Side-chain changes in an antibody Fv designed against a phage protein

Target, a phage protein: MTEFDIGEFYIHGDAREVDGEFQAVIIMRAKPPLTTVTAHQVEKDRWFKTVDAAAVAAKEAAKALKTAVDSGALNS

Starting Fv, numbered sequentially along each chain: VH: QVQLVQSGAEVKKPGSSVKVSCKASGGEDDDVSDSWVRQAPGQGLEYLGWILEEFGLKKYNEKFKGRVTITADKSTSTAYMELSSLRSEDTAVYYCARKTIFDPEESERDHYWGQGTMVTVSS VL: DVVMTQSPLSLPVTLGQPASISCRSSQSLLSDDGDTDLYWFQQRPGQSPRRLIYKASNRYSGVPDRFSGSGSGTDFTLKISRVEAEDVGVYYCMQSVKSPVTFGQGTKLEIK

Here is the predicted structure of the unmutated complex.
């Protein structure tokens, strides 16, 4: 699991199963002492047939979010 | 074909505030970020801050220490930048830029930037 | 803040000849994931900035192949192999390895 520090949160990509298919999500975990954990679905209308495909897409999305936070979204 | 149209030029007195708007049309509204950059006359570019409202994320250049507030209104596809306690050094053209966070870096669009808004602060 | 220093600040060039712009950073732009977070922008007279190069050496789509970027660590170069009239403008390097994002002072390219 590749985890990125974006200041207020740690983030990582994950796959979540829905009815035999998978969604790619970014998990946002608040830093201690806060305990909030939220999930944000990426590629919202796409379902993946394998957990590995969803996990790859989720990891790429988490890296993209980290890059955007670092660059103020000026890098692409 | 995204178009970003910014509000018109403003002339302000020191100590006041300015709020610049940036309205997007023709583009994606999900997973978009809005960034703000300024350029003083005859000078280079300076980053102000960034918002990704859908994720509840904002970042500001610490140089401005709470003088900058960036917001977005998804219902009107409009981002805003407000700069308070204005000084003559804040005289600049202010640009917004928009990026869909998860698009490939090789996107063909050249015009993710607004046209710029001149803000003049004079005593 | 990471200081970005460009040279030259003014670059007059004869049409059809090459141009080279240097950018130096006060610290390494190599990120933890192995990317070099150095970017080049072009600003034509009276226009908003436009993306040219990402991650030191990659052209954005629609950027002519006469533009190329190179370098690593702290020393970077933008080259234009054969300058055309439409290349007039100011060129900026930008780093995103450390907050806040910072830009070089700009290099004004003009036709002599």
């Amino acid at each position: 699991m590749t985890e990125f520090d974006i200041g207020e949160f740690y983030i990582h990509g994950d796959a979540r199963e829905v009815d035999g298919e998978f969604q790619a999500v970014i998990i946002m975990r608040a830093k201690p002492p806060l305990t909030t954990v939220t999930a944000h679905q990426v590629e919202k209308d796409r379902w993946f047939k394998t957990v590995d495909a969803a996990a790859v897409a989720a990891k790429e999305a988490a890296k993209a979010l980290k890059t955007a936070v670092d660059s103020g979204a000026l890098n692409s | 074909q995204v178009q970003l149209v910014q509000s018109g030029a403003e002339v302000k007195k020191p100590g006041s505030s300015v709020k610049v708007s940036c309205k997007a049309s023709g583009g994606e509204d999900d997973d978009v970020s809005d960034s703000w950059v300024r350029q003083a006359p005859g000078q280079g570019l300076e980053y102000l801050g960034w918002i990704l409202e859908e994720f509840g994320l904002k970042k500001y250049n610490e140089k401005f220490k709470g003088r900058v507030t960036i917001t977005a209104d998804k219902s009107t596809s409009t981002a805003y930048m407000e700069l308070s306690s204005l000084r003559s050094e804040d005289t600049a053209v202010y640009y917004c830029a928009r990026k869909t966070i998860f698009d490939p870096e090789e996107s063909e669009r050249d015009h993710y930037w607004g046209q710029g808004t001149m803000v003049t602060v004079s005593s | 803040d990471v200081v970005m220093t460009q040279s030259p600040l003014s670059l007059p060039v004869t049409l059809g000849q090459p141009a080279s712009i240097s950018c130096r950073s006060s610290q390494s732009l190599l990120s933890d994931d192995g990317d070099t977070d150095l970017y080049w922008f072009q600003q034509r007279p009276g226009q908003s900035p436009r993306r040219l190069i990402y991650k030191a050496s990659n052209r954005y789509s629609g950027v002519p192949d006469r533009f190329s970027g190179s370098g690593s660590g702290t020393d970077f170069t933008l080259k234009i192999s054969r300058v055309e009239a439409e290349d007039v403008g100011v060129y900026y390097c930008m780093q995103s390895v450390k907050s806040p994002v910072t830009f070089g002072q700009g290099t004004k390219l003009e036709i002599k």

Nothing was tested at the bench, and all structures and effects on binding are a model's predictions.

1. The first round paired heavy-chain Ser35Trp and Leu57Tyr. In the starting design, the first reference, Ser35 hydrogen-bonded to the backbone of target Gly72, and Leu57 lay against target Ile6, Phe9 and Met28. The pair came out far behind in the prediction and was dropped. Neither new residue could be placed reliably. Both were larger, so crowding at either site was a plausible cause.

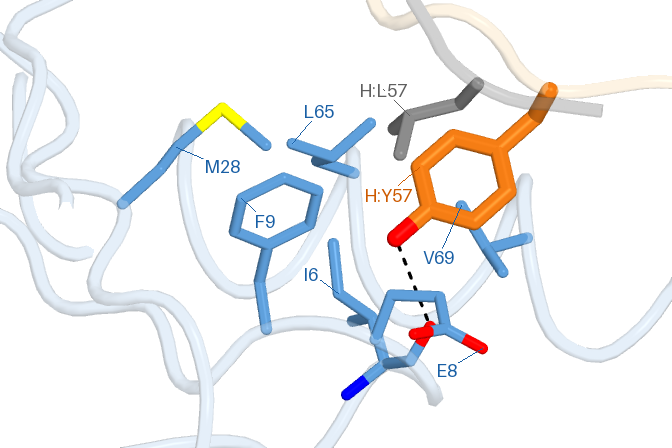
Heavy-chain Leu57Tyr near target Ile6, Phe9 and Met28, with the old side chain gray, the new one orange and target residues blue. In every panel, a dashed line is a polar contact in that particular model; the text goes by what most predictions agree on, which may be fewer bonds.

2. Heavy-chain Ser33Phe and Phe55His came next. Ser33 grazed target Ala73, while Phe55 rested on target Ile26, Met28, His40 and Leu65. The prediction put this variant far behind the reference, which stayed. No dependable binding arrangement emerged. Bulk at position 33 or a more polar ring on a largely hydrophobic patch could each have been responsible.

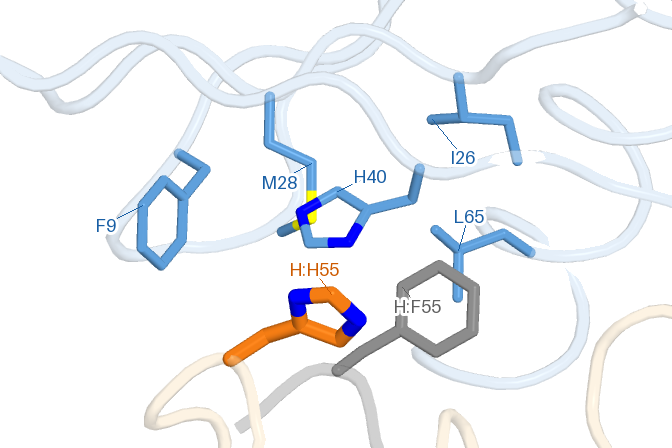
Heavy-chain Phe55His with target Ile26, Met28, His40 and Leu65.

3. Heavy-chain Ser35Asn replaced the serine bonded to target Gly72, and heavy-chain Tyr112Thr replaced a residue without stable target contact. The result was about level with the reference and was not kept. Asn35 settled against target Ala73 and Leu74, and Thr112 remained unengaged. New hydrogen bonds elsewhere may have offset lost packing on target Ala68 and Gly72.

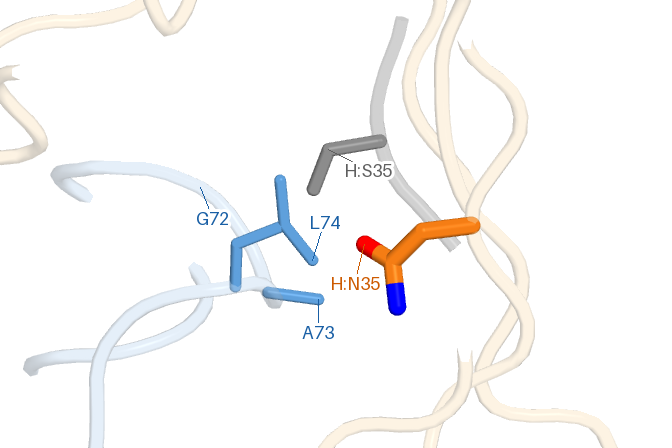
Heavy-chain Ser35Asn with target Gly72, Ala73 and Leu74.

4. This round combined heavy-chain Asp31Asn in CDR-H1 with light-chain Ser99Phe in CDR-L3. Asp31 hydrogen-bonded to target His40, and Ser99 had no lasting partner. The combination came out ahead in the prediction and became the reference. Asn31 bonded to the backbone of target Glu43, and neighboring heavy-chain Asp30 gained a salt bridge to target Lys44. Phe99 covered target Ser71 and Gly72 and formed a backbone-to-backbone hydrogen bond with target Asp70. Removing a negative charge near Glu43 or widening the light-chain footprint might explain the gain, but neither change was tested alone.

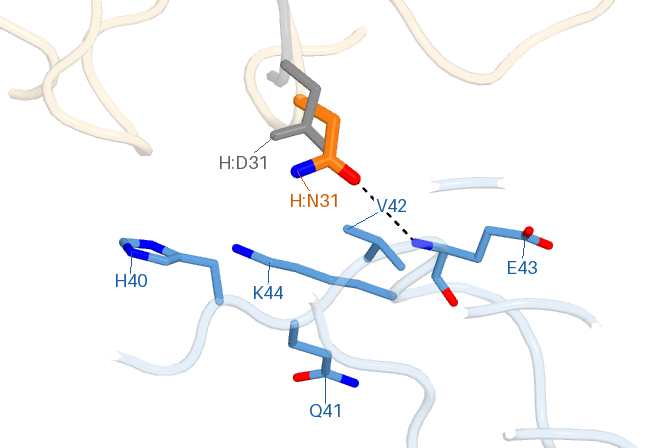
Heavy-chain Asp31Asn with target His40, Glu43 and Lys44.

5. Heavy-chain Arg109Lys altered a CDR-H3 residue that only brushed target Asp45. The prediction hardly moved, and arginine stayed. Lys109 made no consistent contact, suggesting that the glancing one had contributed little.

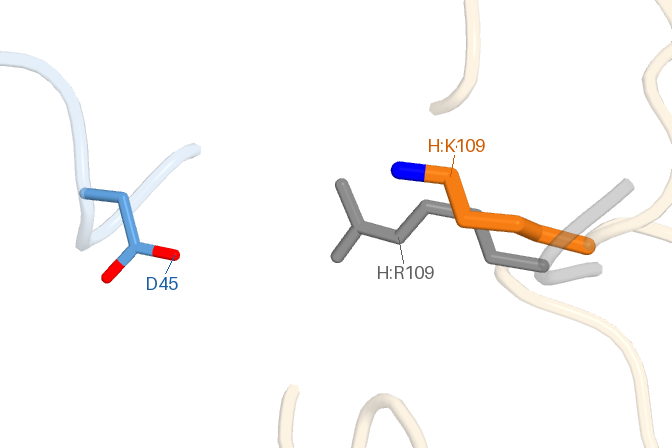
Heavy-chain Arg109Lys with target Asp45.

6. Also in CDR-H3, heavy-chain Lys99Arg replaced a lysine that touched target Asn75 and Ser76 and bonded to the Asn75 backbone. It finished about even with the reference and was set aside. Arginine lay along target Ala73 through Ser76 and hydrogen-bonded to Asn75. Its broader contact brought no clear predicted benefit, perhaps because lysine already served a similar purpose.

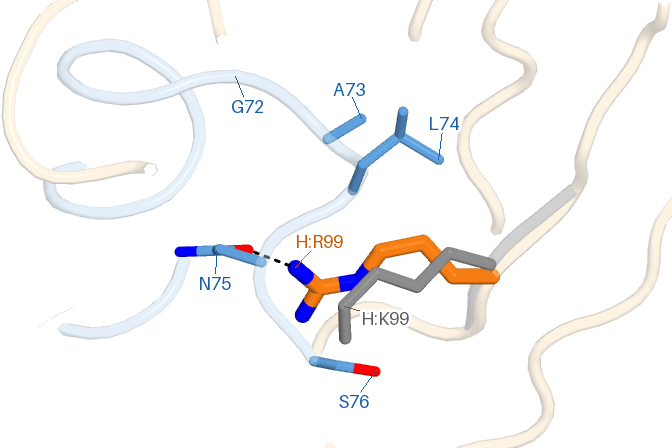
Heavy-chain Lys99Arg with target Gly72 through Ser76.

7. Heavy-chain Glu53Ser and Glu108Asp changed two residues with no stable hold on the target. The variant came out roughly level, and neither change was retained. The replacements did not engage the target either, which probably explained the indifference, although light-chain Asp33 lost its salt bridge to target Lys63.

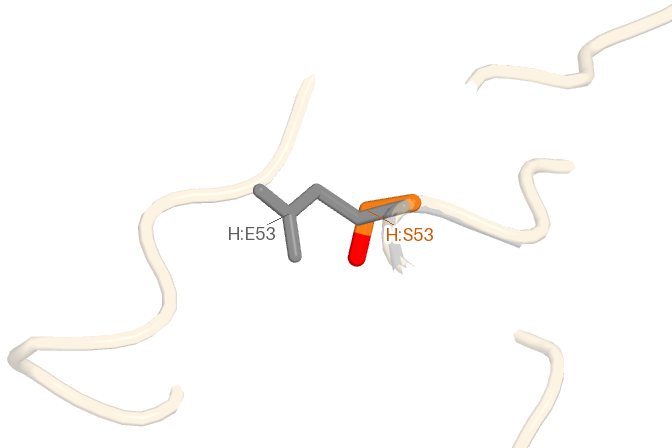
Heavy-chain Glu53Ser, with no target residue near enough to draw.

8. Heavy-chain Ala97Ser was tried with light-chain Ser96Asp. Ala97 just reached target Leu74, while Ser96 touched target Asn75 and bonded through its backbone to target Ser71. The prediction was essentially unchanged, and the reference stood. Ser97 remained marginal, whereas Asp96 hydrogen-bonded to target Ser71 and the backbone of target Gly72, Leu74 and Asn75. The cost of stripping water from a carboxylate may have cancelled the value of those bonds.

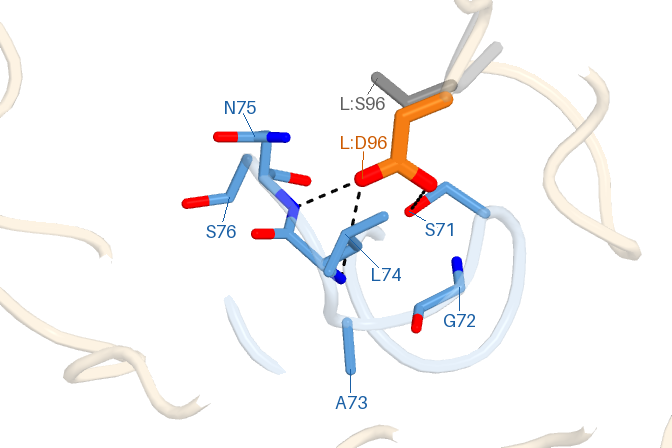
Light-chain Ser96Asp with target Ser71, Gly72, Leu74 and Asn75.

9. Heavy-chain Leu52Met and Lys99Arg were made together. Leu52, in CDR-H2, skimmed target Leu65, and Lys99 held target Asn75 and Ser76. This pair came out ahead in the prediction, and both changes entered the reference. Met52 packed against target Leu65 and Ala68. Arg99 spanned target Ala73 to Asn75, bonding to the latter's backbone and side chain. Since arginine alone had been neutral in round 6, methionine appeared to make the difference, at least alongside it. Its longer, flexible side chain probably reached the target helix better.

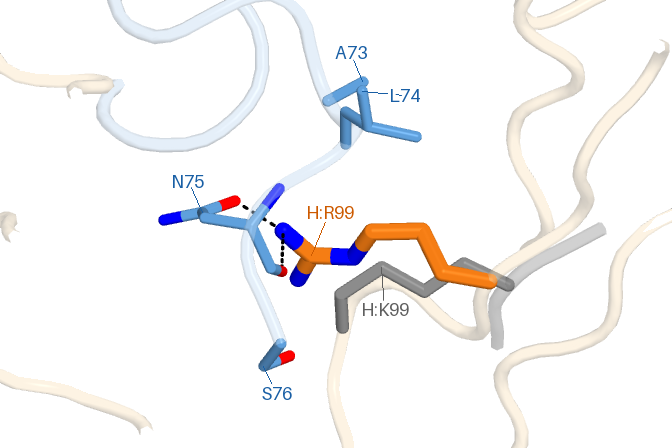
Heavy-chain Lys99Arg with target Ala73 through Ser76.

10. Heavy-chain Met52Leu was paired with light-chain Phe99His. Met52 sat on target Leu65 and Ala68, while Phe99 touched target Gly72 and shared a backbone bond with target Asp70. The variant fell behind in the prediction and was discarded. Leu52 again scarcely reached Leu65, and His99 kept the backbone bond but lost the Gly72 contact. Losing methionine could have accounted for the decline, so histidine's share was uncertain.

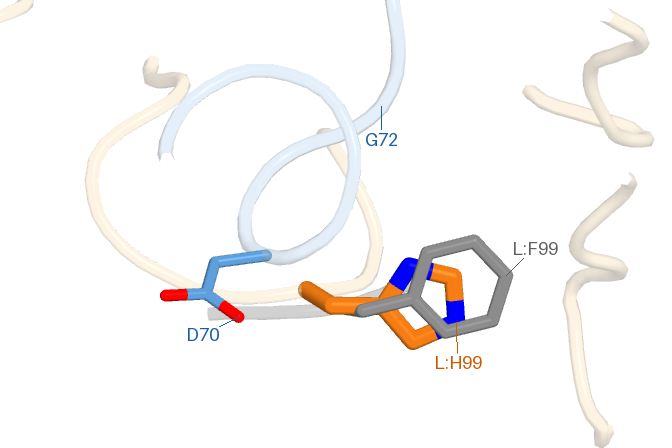
Light-chain Phe99His with target Asp70 and Gly72.

11. Heavy-chain Ile101Leu changed a CDR-H3 residue in light contact with target Ala64, Leu65 and Ala68. Leucine came out ahead in the prediction and was carried into the reference. It only grazed Ala64 and Ala68, so its own contacts did not explain the gain. Elsewhere, heavy-chain Asn31 bonded to the backbone of target Gln41, and heavy-chain Ser33 and Ser35 met target Ala73 and Leu74, while some other contacts lapsed. The different branching may have let the interface settle more comfortably.

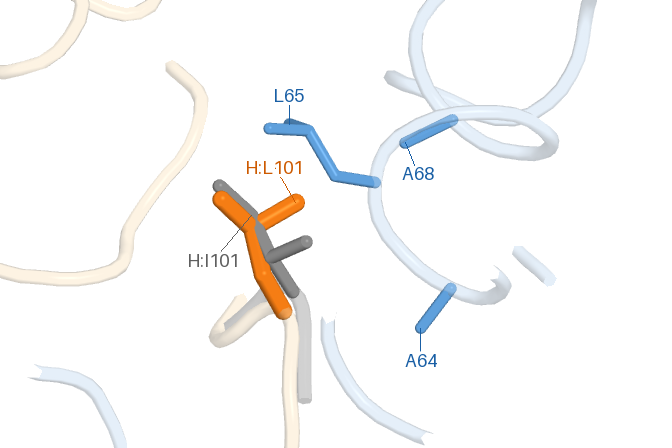
Heavy-chain Ile101Leu with target Ala64, Leu65 and Ala68.

12. Heavy-chain Ala97Met and Arg99Leu followed. Ala97 lay at the edge of target Leu74. Arg99 by now bonded to target Ser76 and the backbone of target Gly72 and Ala73, and touched Leu74 and Asn75. The prediction left this pair far behind, and it was dropped. Met97 packed against target Leu74 and Leu99 against target Ala73 and Leu74, but arginine's hydrogen bonds were gone. Hydrophobic contact was probably a poor substitute, though crowding by Met97 remained possible.

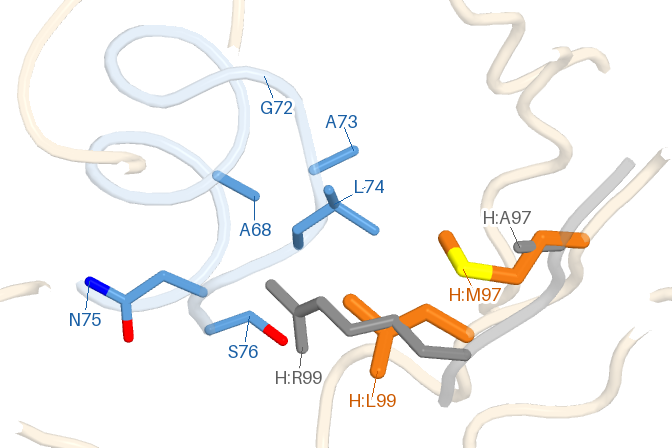
Heavy-chain Arg99Leu and Ala97Met with target Ala68 and Gly72 through Ser76.

13. Heavy-chain Phe55Val replaced the CDR-H2 ring resting on target Met28, His40 and Leu65. It came out far behind in the prediction, so phenylalanine stayed. Valine still met Met28 and His40 but no longer reached Leu65, and heavy-chain Met52 lost contact with target Val69 and Ala73. The short side chain apparently left the patch underfilled.

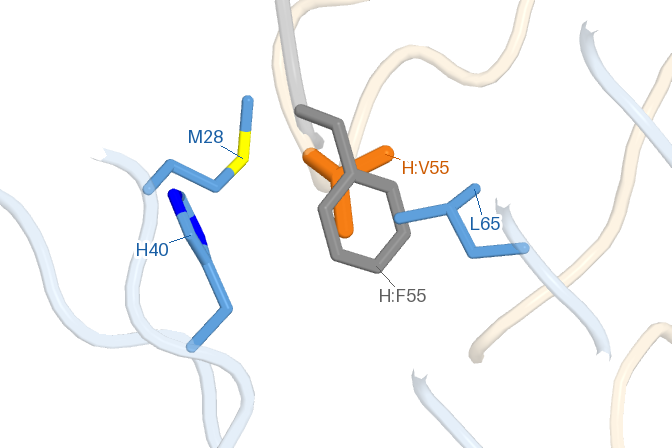
Heavy-chain Phe55Val with target Met28, His40 and Leu65.

14. This round joined heavy-chain Ser33Thr and Glu54Asp. Ser33 touched target Ala73 and bonded to its backbone. Glu54 formed a salt bridge with target Lys44 and bonded through its own backbone to target His40. The pair ended behind the reference in the prediction and was not adopted. Thr33 kept the packing without the hydrogen bond, and Asp54 kept the backbone bond without the salt bridge, probably being too short. Either loss could have mattered.

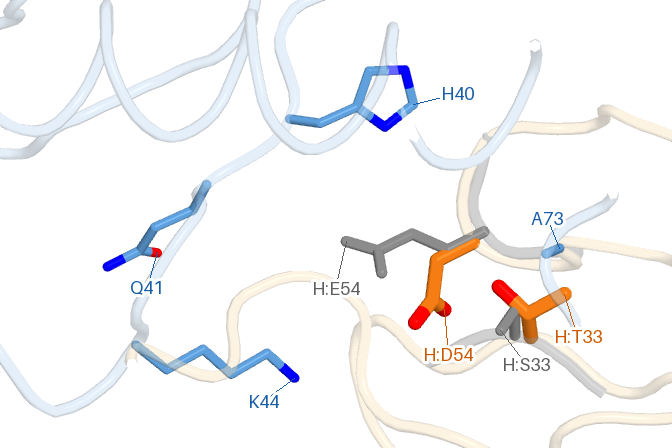
Heavy-chain Glu54Asp and Ser33Thr with target His40, Lys44 and Ala73.

15. Heavy-chain Phe55Ala again changed the residue covering target Met28, His40 and Leu65. In the prediction it landed far behind, leaving the reference intact. Alanine made only faint contact with Met28 and His40. As with valine, heavy-chain Leu57 picked up target Leu65 without rescuing the result, suggesting that this site needed the large hydrophobic ring.

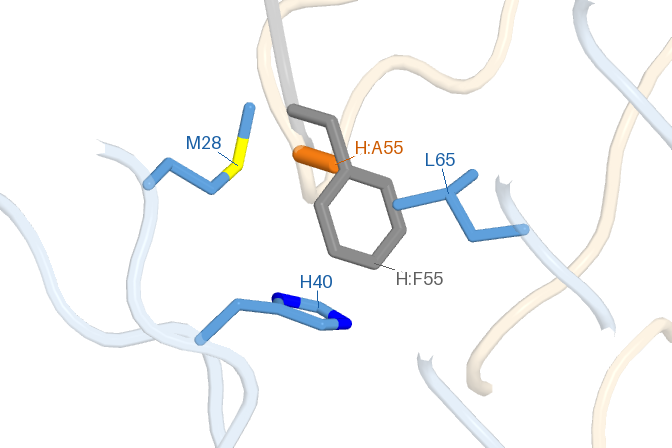
Heavy-chain Phe55Ala with target Met28, His40 and Leu65.

16. Heavy-chain Trp50Ile accompanied heavy-chain Arg99Met. Trp50 lay against target Val69 and Ala73, and Arg99 held target Gly72 through Ser76 by hydrogen bonds and packing. The variant came out far behind in the prediction and was rejected. The Fv adopted a different pose, in which neither new residue kept a stable contact. Losing the broad indole, the hydrogen-bond donors or both may have unseated the target's C-terminal loop.

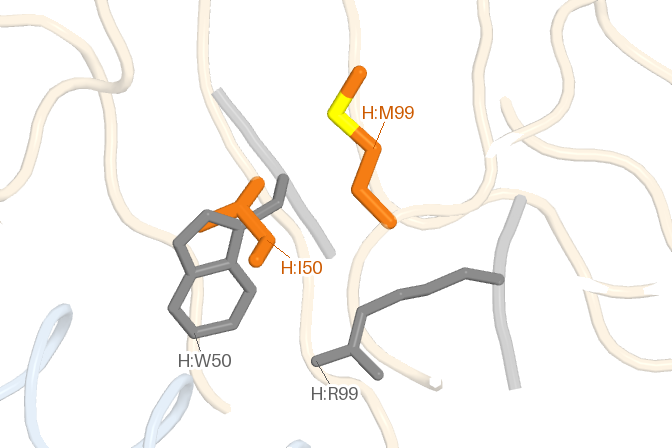
Heavy-chain Arg99Met and Trp50Ile, with the old binder laid onto the new pose and no target residue near enough to draw.

The best design was the reference from round 11, carrying heavy-chain Asp31Asn, Leu52Met, Lys99Arg and Ile101Leu and light-chain Ser99Phe. It came out far ahead of the start in the prediction, with a confidently modelled interface.

Final sequence: VH: QVQLVQSGAEVKKPGSSVKVSCKASGGEDDNVSDSWVRQAPGQGLEYLGWIMEEFGLKKYNEKFKGRVTITADKSTSTAYMELSSLRSEDTAVYYCARRTLFDPEESERDHYWGQGTMVTVSS VL: DVVMTQSPLSLPVTLGQPASISCRSSQSLLSDDGDTDLYWFQQRPGQSPRRLIYKASNRYSGVPDRFSGSGSGTDFTLKISRVEAEDVGVYYCMQSVKFPVTFGQGTKLEIK

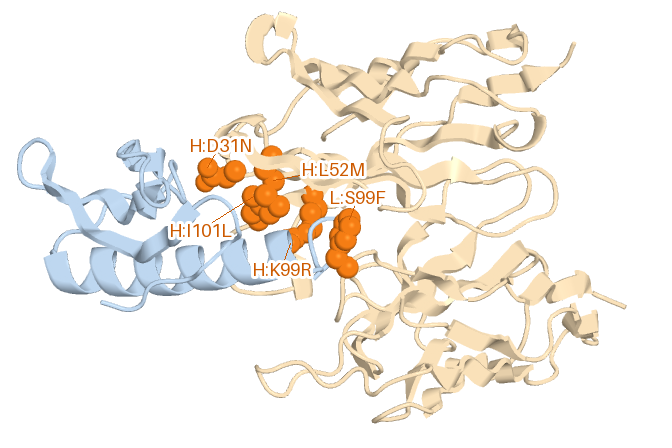
The final complex, with the target pale blue, the binder pale orange and side chains that differ from the start as orange spheres.

Against this target, the predictions favored hydrophobic coverage of the strands and helix. Heavy-chain Phe55 covered target Met28, His40 and Leu65, and heavy-chain Met52 and Trp50 packed around target Val69 and Ala73. Heavy-chain Leu57 and Phe102 extended this surface, though Leu57 was never changed alone and Phe102 was never changed. Leucine was preferred to isoleucine at heavy-chain 101.

The target's loops were best served mainly by polar partners: heavy-chain Arg99 and Ser33 for the backbone of the C-terminal loop, heavy-chain Asn31 for the backbone near target Glu43, and acidic heavy-chain Asp30 and Glu54 for target Lys44. Light-chain Phe99 added a backbone bond to target Asp70. The predictions argued most directly against shrinking heavy-chain Phe55. Paired changes also cautioned against bulk at heavy-chain 33 and 35, nonpolar residues at heavy-chain 99, and smaller side chains at heavy-chain 50 and 54. Extra hydrogen bonds did not by themselves ensure better predicted binding.